Target, an RNA-binding protein from unclassified Elusimicrobiota (possibly one domain of it): MAITPGSDVIEFLKKKLGLDEKIMVLPAVWEKVLGPLAAGAEITGIKSGQLLVDVVSSAHFQEITLRRREIINKINQHFGRERVVRDIKIRIKQTEA

Starting nanobody, numbered sequentially along the chain: QVQLVESGGGLVRPGGSLRLSCAASGSISSLNSLGWYRQAPGKQRELVARILSSGYAYYADSVKGRFTISRDNAKNAVYLQMNSLKPEDTAVYYCNAYAFILILYRYWGQGTQVTVSS

Folding the sequences together gives this model.
């Protein structure tokens, strides 16, 4: 590392890695919460607490919509007291452009 | 970065079988999902099958019961077993990998042609 040594630099890297690790775990948490439904529902992003999701069918759209509150609560429980996800925005995507 | 190479395509008669293979140059254990898409002439690329690291799989309605997706992390490979092939299955088949790390990463192979014809 070409960064000047110091506790502030080390602490900055720890915070950055910790944030990256939460985001990296999010797809696994999604799969755990949704189970088989996740095979038809892909995370494409997260923006200001809004989880962006593409689903393969209207059935997947409907199921996630019905379970929206449950899914959000279960995802956030994984991160303890941190509210990582506030909403889920769903798009039906039947083809790849 | 991950590179994907498909193989196993070819010409087969209706009712026949083919097994597509997708070899990855990087570890597939870090990927969130692996799948197969296909594109017929004049059509958009469509999802055929997807398998998650958990083993859960999704199949398009048009292939359910005929196609099986599987992954072998030790061999760094993904397979698509295609049975009871129909002329409508004729397409270029692409291996696809998805990873969500800070941003969306999606990797594509170059494709393998499958032709189902009398």
């Amino acid at each position: 590392m070409a960064i000047t040594p110091g506790s502030d630099v080390i602490e900055f890297l720890k915070k950055k890695l910790g944030l990256d690790e939460k985001i990296m775990v999010l797809p696994a948490v999604w799969e755990k919460v949704l189970g088989p439904l996740a095979a038809g529902a892909e995370i494409t992003g997260i923006k200001s607490g809004q989880l962006l999701v593409d689903v393969v069918s209207s059935a997947h759209f409907q199921e996630i919509t019905l379970r929206r509150r449950e899914i959000i609560n279960k995802i956030n429980q994984h991160f303890g007291r941190e509210r990582v996800v506030r909403d889920i925005k769903i798009r039906i995507k039947q083809t790849e452009a | 970065q991950v590179q994907l190479v498909e193989s196993g395509g070819g010409l087969v008669r209706p009712g026949g079988s083919l097994r597509l293979s997708c070899a990855a140059s990087g570890s597939i254990s870090s990927l969130n999902s692996l799948g197969w898409y296909r594109q017929a002439p004049g059509k958009q690329r469509e999802l055929v099958a997807r398998i998650l690291s958990s083993g859960y799989a999704y199949y398009a309605d048009s292939v359910k019961g005929r196609f099986t997706i599987s992954r072998d992390n030790a061999k760094n490979a993904v397979y698509l077993q295609m049975n009871s092939l129909k002329p409508e299955d004729t397409a270029v088949y692409y291996c696809n990998a998805y990873a969500f790390i800070l941003i969306l990463y999606r990797y594509w192979g170059q494709g393998t042609q499958v032709t189902v014809s009398s």

All structures and binding effects here were computed, not measured.

## Candidate 1

Predicted binding with I101Y rose. In the binder's CDR3, both Ile101 and Tyr101 only grazed the target's Met24, so their own contacts did not explain the gain. Nearby, binder Leu104 began packing on target Thr44. This became the current lead.

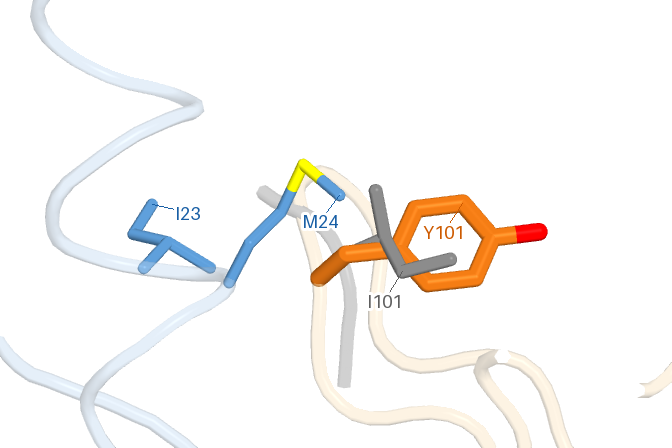
I101Y beside target Ile23 and Met24, with the old side chain gray, the new one orange and target residues blue. Throughout, dashed lines are the polar contacts of just the one model drawn; the text goes by what most predictions agree on, which may be fewer bonds.

## Candidate 2

The S53A+Y56F+Y58G variant lost much of its predicted affinity, and no reliable binding pose emerged. In CDR2, Ser53 had skimmed target Glu31, Tyr56 had rested on target Gly35 and Pro36, and Tyr58 on target Ala39, Val56 and His60. Replacing a whole ring with glycine at 58 looked the harshest edit, though it was not tested alone.

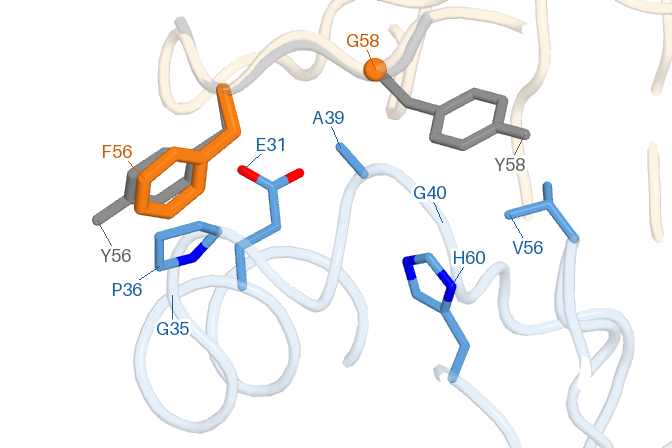
Y56F+Y58G laid onto the earlier pose, near target Gly35, Pro36, Ala39, Val56 and His60.

## Candidate 3

The modelled interaction between the target and the A57N+L104K+R106E variant suffered badly. CDR2 position 57 stayed marginal. In CDR3, Lys104 kept the Thr44 packing and formed a salt bridge with target Glu42, but sat near the target's positive Lys93. Arg106 had paired with target Glu42 and Glu96, whereas Glu106 put a negative charge beside Glu42.

The pose shifted, and binder Ser33, Tyr37 and Gln44 lost contacts. Charge repulsion plausibly outweighed the new salt bridge.

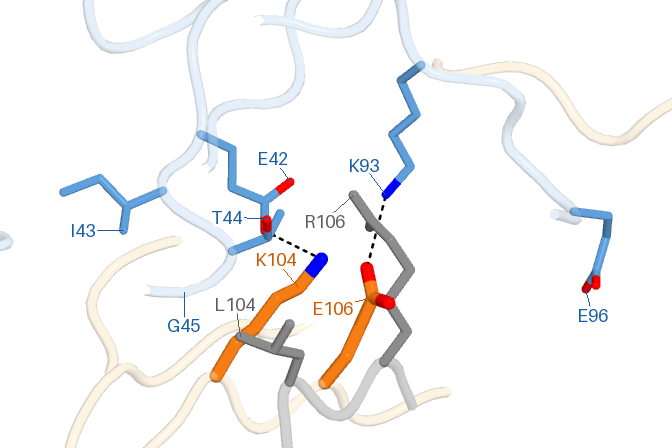
L104K+R106E with target Glu42, Thr44, Lys93 and Glu96.

## Candidate 4

S33D+L52S+F100L was likely a major setback, as the complex could not be modelled convincingly. Binder Ser33 in CDR1 had hydrogen-bonded to target Glu42, which an aspartate could repel. Binder Leu52 had packed on target Glu31, Ala38 and Ala39, and Phe100 had covered target Ile23, Pro27 and the Ile43 to Gly45 strand. Smaller side chains might have left gaps at either site.

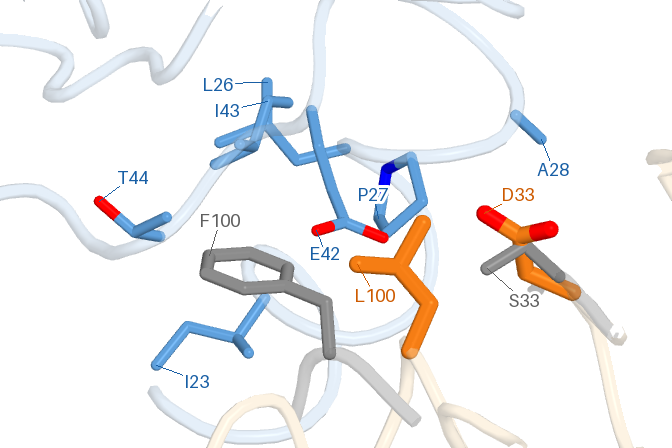
F100L+S33D laid onto the earlier pose, near target Ile23, Pro27, Glu42, Ile43 and Thr44.

## Candidate 5

Computing Y58E against the current lead gave a strongly negative outcome for binding, with no dependable pose. This single edit swapped the ring lying on target Ala39, Val56 and His60 for a carboxylate. That largely nonpolar patch probably needed broad packing and offered little compensation for burying a charge.

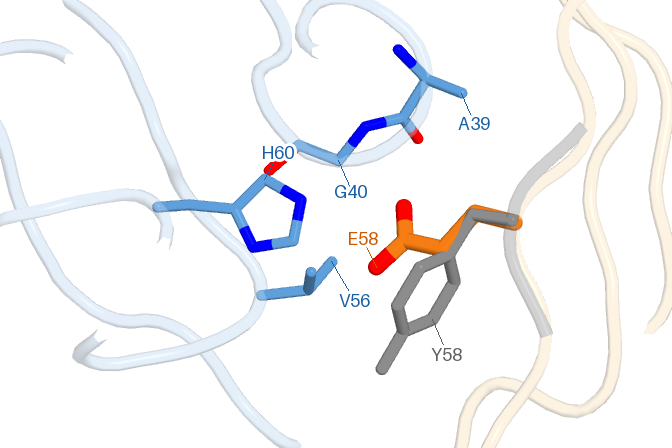
Y58E laid onto the earlier pose, near target Ala39, Gly40, Val56 and His60.

## Candidate 6

With S54H, predicted binding dropped steeply and the pose became uncertain. Ser54 in CDR2 had hydrogen-bonded to target Glu31. Histidine can donate hydrogen bonds too, but its bulkier ring probably could not reproduce the geometry of the short hydroxyl.

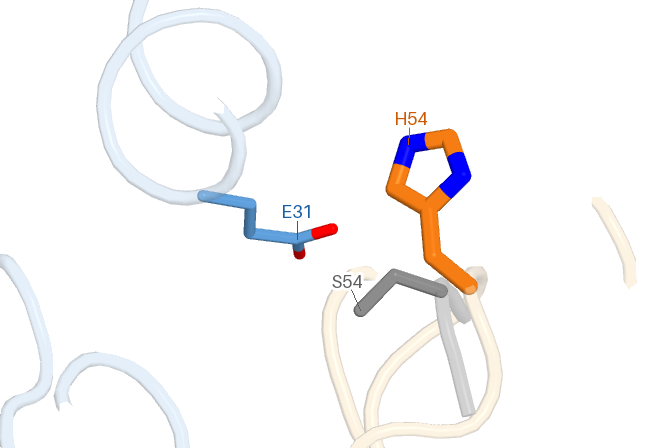
S54H beside target Glu31.

## Candidate 7

The L52H variant was predicted to lose a great deal of affinity and had no credible pose. Leu52 in CDR2 had nestled against target Glu31, Ala38 and Ala39. A flat, polar imidazole seemingly fitted poorly where a branched aliphatic group had met the alanines' methyls.

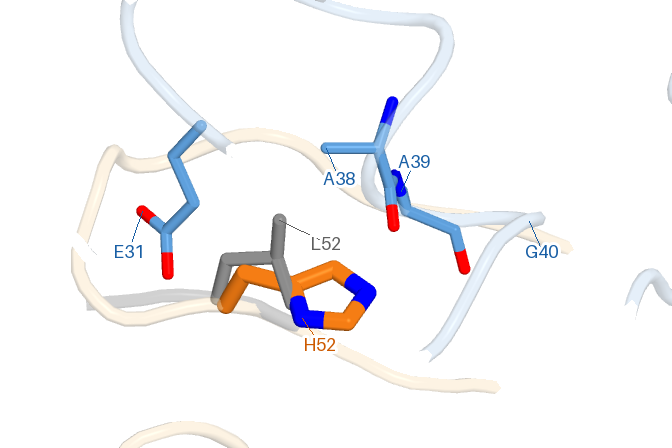
L52H laid onto the earlier pose, near target Glu31, Ala38, Ala39 and Gly40.

## Candidate 8

The computed interaction with the S53R variant benefited. Like serine, Arg53 made only glancing contact with target Glu31, so any help from its charge was presumably longer-range. Elsewhere, binder Tyr98 gained packing on target Ile43 and binder Leu102 on target Asp20 and Ile23, while binder Leu104 came off target Thr44. The edit was carried forward.

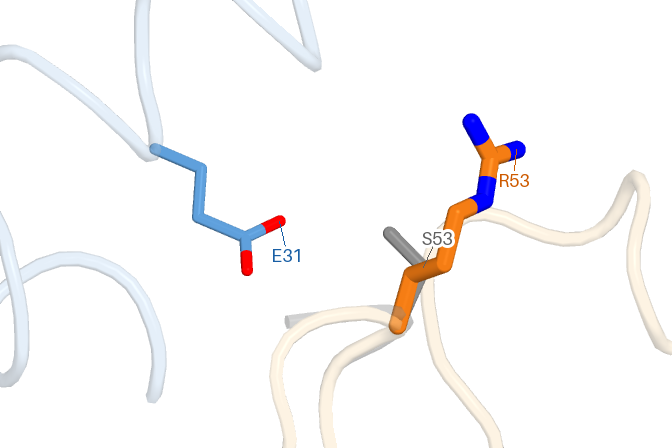
S53R beside target Glu31.

## Candidate 9

N32D+Y58H+Y101R was likely a severe setback, leaving no trustworthy pose. Binder Asn32 had packed on target Pro27, and binder Tyr101 had brushed target Met24. Both became charged, while the binder's Tyr58 became a smaller, more polar ring. The result fitted a need for tyrosine at 58, but could not be pinned on one edit.

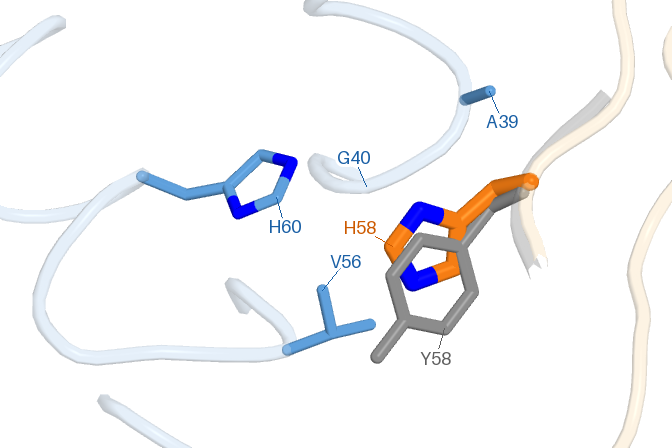
Y58H laid onto the earlier pose, near target Ala39, Gly40, Val56 and His60.

## Candidate 10

Against the current lead, L52V+A57T computed as positive for binding. In CDR2, Val52 kept leucine's packing on target Glu31 and Ala39 but no longer reached Ala38. Thr57, like alanine, hardly met target Ala39. The contacts gave no clear reason for the gain, though position 52 evidently tolerated a smaller aliphatic residue. Both edits joined the current lead.

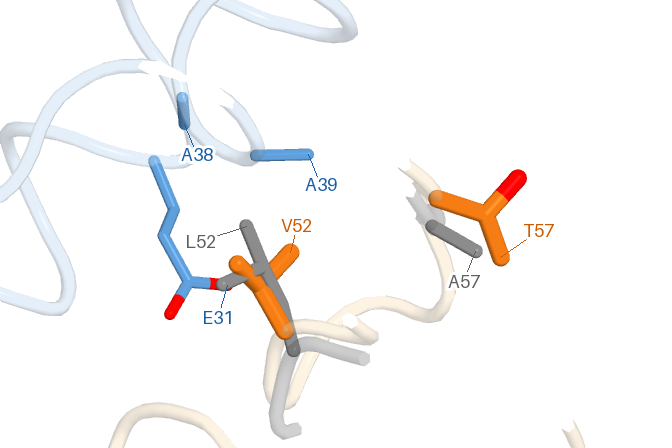
L52V+A57T with target Glu31, Ala38 and Ala39.

## Candidate 11

Given N32H+F100K, predicted binding fell sharply, and no convincing pose was found. Binder Asn32 and Phe100 had both leaned on target Pro27, with Phe100 also bridging target Ile23 and the Ile43 to Gly45 strand. Putting a charged lysine into that hydrophobic site was the likelier problem, although His32 could have contributed.

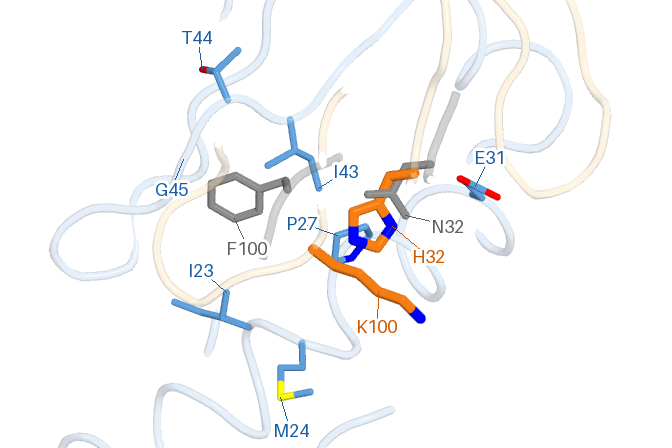
F100K+N32H with target Ile23, Pro27, Ile43, Thr44 and Gly45.

## Candidate 12

The L31F+Y98T+L102Y variant gained predicted affinity. CDR1 position 31 had no stable contact either way. In CDR3, Thr98 gave up tyrosine's packing on target Glu42 and Ile43 and its hydrogen bond to the Ile43 backbone. Tyr102 kept leucine's packing on target Asp20 and Ile23, lost Met24, and added a hydrogen bond to Asp20 and a backbone pairing with target Ile46.

Binder Phe100 also reached target Ile46, Tyr101 reached target Asp20, and the Arg53 backbone bonded to target Glu31. Binder Ser33, Leu47 and Tyr58 lost contact with target Glu42, Val56 and His60, respectively. Better seating of CDR3 may have driven the gain, but no edit was isolated. All three were carried forward.

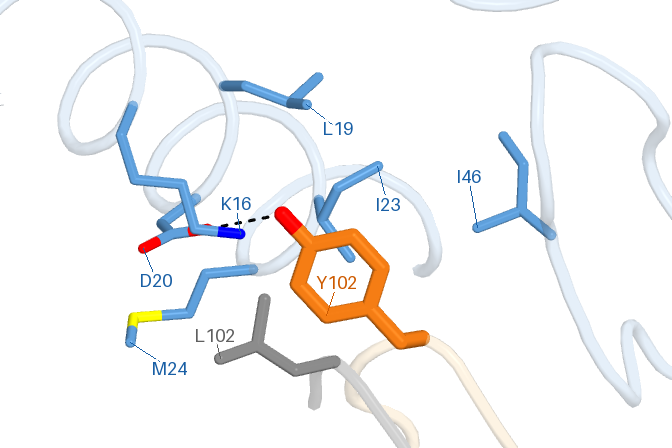
L102Y with target Asp20, Ile23, Met24 and Ile46.

## Candidate 13

The modelled interaction with the V52H+S54G+F100I variant suffered heavily, and the pose was unresolved. Histidine at binder position 52 had already been harmful alone. Gly54 also removed the hydroxyl that bonded to target Glu31, and Ile100 removed the ring spanning target Pro27 and Ile43 to Ile46. Their separate costs remained unknown.

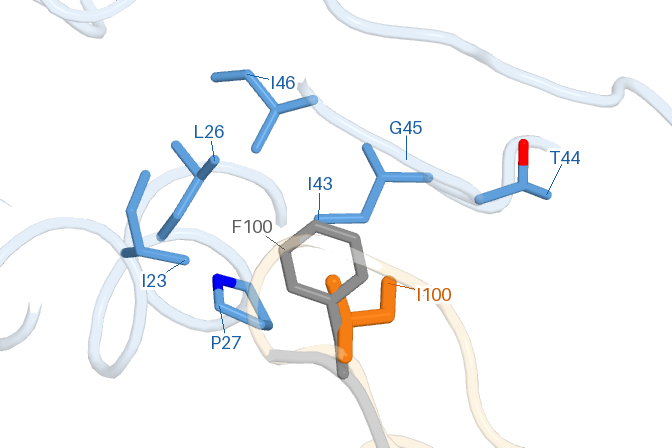
F100I laid onto the earlier pose, near target Pro27, Ile43, Thr44, Gly45 and Ile46.

## Candidate 14

I103V was likely a wash. Both side chains at this CDR3 position only skirted target Thr44 and Gly45, so the lost methyl group had probably contributed little. The current lead kept Ile103.

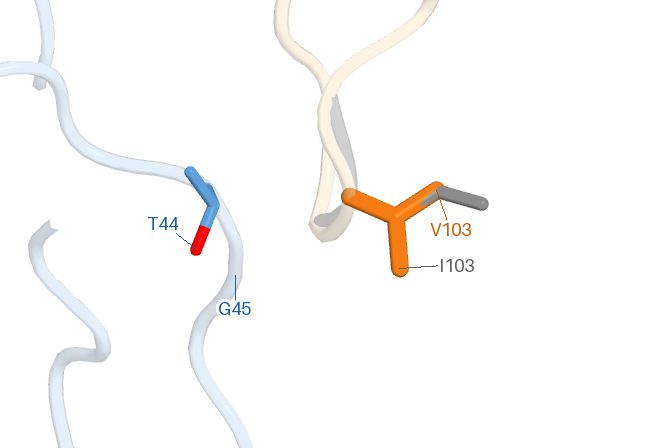
I103V beside target Thr44 and Gly45.

## Candidate 15

Y102R+R106I, computed against the current lead, came out negative for binding. Arg102 formed a salt bridge with target Asp20 and still packed on Ile23, but lost the backbone pairing with Ile46. Ile106 made no lasting contact, forfeiting the salt bridges to target Glu42 and Glu96.

Binder Arg50 also lost its hold on target Glu42, and Phe100 left target Ile46. New hydrogen bonds from binder Ser33 and Thr98 to Glu42 apparently could not replace the arginines' charge pairing.

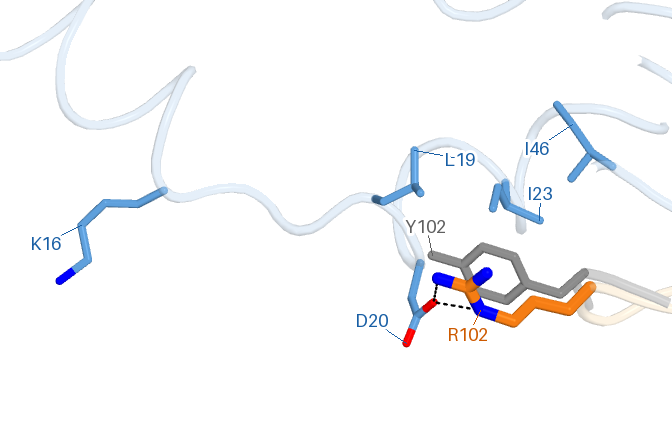
Y102R with target Lys16, Asp20, Ile23 and Ile46.

## Candidate 16

With Y101E+L104F, predicted binding dropped. Binder Tyr101 had by now settled on target Asp20, Ile23 and Met24, whereas Glu101 held no steady contact, perhaps repelled by Asp20. Phe104 added packing on target Ile43 but lost leucine's backbone hydrogen bond with Thr44. Binder Tyr102 lost its pairing with target Ile46 too, suggesting that CDR3 had loosened from the strand.

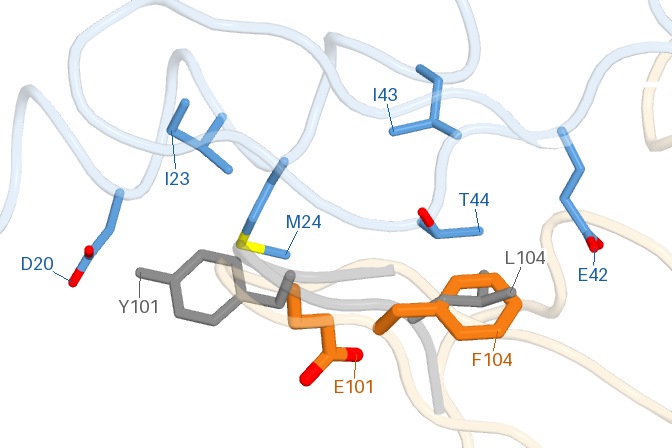
L104F+Y101E with target Asp20, Ile23, Met24, Glu42, Ile43 and Thr44.

## Candidate 17

The N32L+Y102S+L104N variant lost predicted affinity. Binder Leu32 kept the contact with target Pro27 and added Glu42. Ser102 and Asn104 preserved the backbone bonds to target Ile46 and Thr44, but Ser102 no longer engaged target Asp20 or Ile23, and Asn104 lost target Glu42. Binder Phe100 and Tyr101 shed some packing as well. Backbone pairing seemed insufficient without the side chains around it.

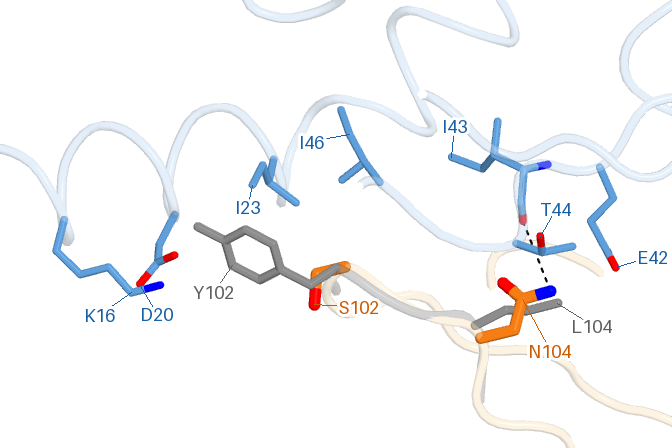
Y102S+L104N with target Asp20, Ile23, Glu42, Thr44 and Ile46.

## Candidate 18

The predicted interaction with the Y56W variant was essentially unaffected. Trp56 in CDR2 packed on target Gly35 and Pro36 as tyrosine had, and added a hydrogen bond to the Gly35 backbone. That bond may merely have replaced one to water. The current lead kept Tyr56.

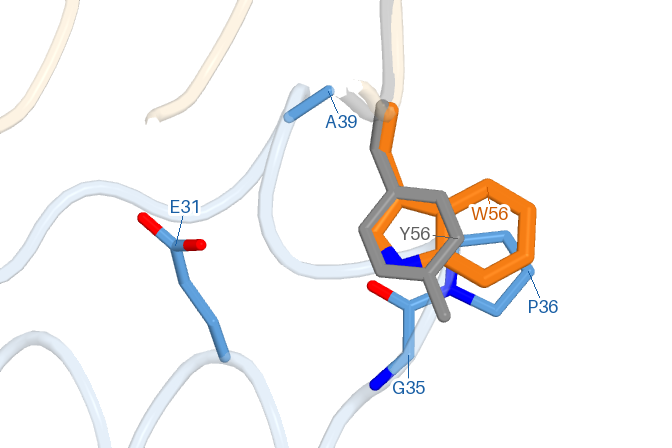
Y56W with target Glu31, Gly35, Pro36 and Ala39.

## The overall best design

Candidate 12 finished best, carrying L31F+L52V+S53R+A57T+Y98T+I101Y+L102Y. It had a confidently modelled interface and far better predicted binding than the start.

Final sequence: QVQLVESGGGLVRPGGSLRLSCAASGSISSFNSLGWYRQAPGKQRELVARIVRSGYTYYADSVKGRFTISRDNAKNAVYLQMNSLKPEDTAVYYCNATAFYYILYRYWGQGTQVTVSS

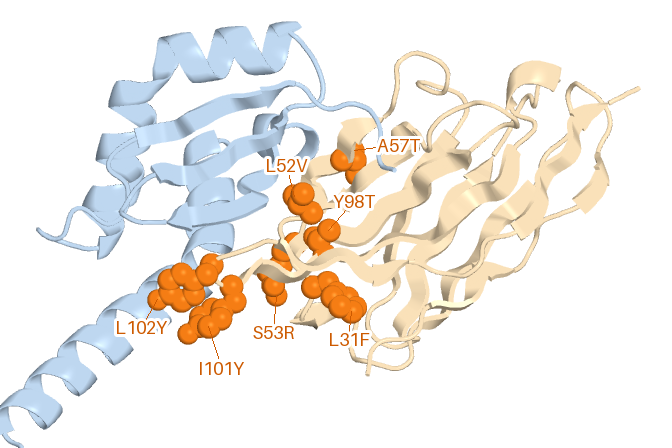
The whole final complex, with the target pale blue, the binder pale orange and side chains that differ from the start as orange spheres.

## What this target wants

In CDR3, the predictions favored aromatics: Phe100 between target Pro27 and the Ile43 to Ile46 strand, and Tyr101 and Tyr102 against the target helix around Asp20 and Ile23. The backbones of binder Tyr102 and Leu104 paired with target Ile46 and Thr44. Binder Arg50 and Arg106 matched the target's acidic Glu42, with Arg106 also reaching Glu96. Framework Tyr37, Gln44, Arg45 and Trp108 held the target's tail at Thr95 and Glu96, though they were never edited.

In CDR2, the predictions favored a compact aliphatic residue at 52, arginine at 53, serine at 54 for target Glu31, tyrosine or tryptophan at 56, and tyrosine at 58 over target Ala39 and Val56.

The clearest things to avoid, each predicted to be very harmful alone, were histidine at binder position 52 or 54 and glutamate at 58. Combined edits also argued against replacing the binder's Phe100, Tyr102 or Arg106, placing acids near target Asp20 or Glu42, and gaining a salt bridge at the expense of the surrounding contacts.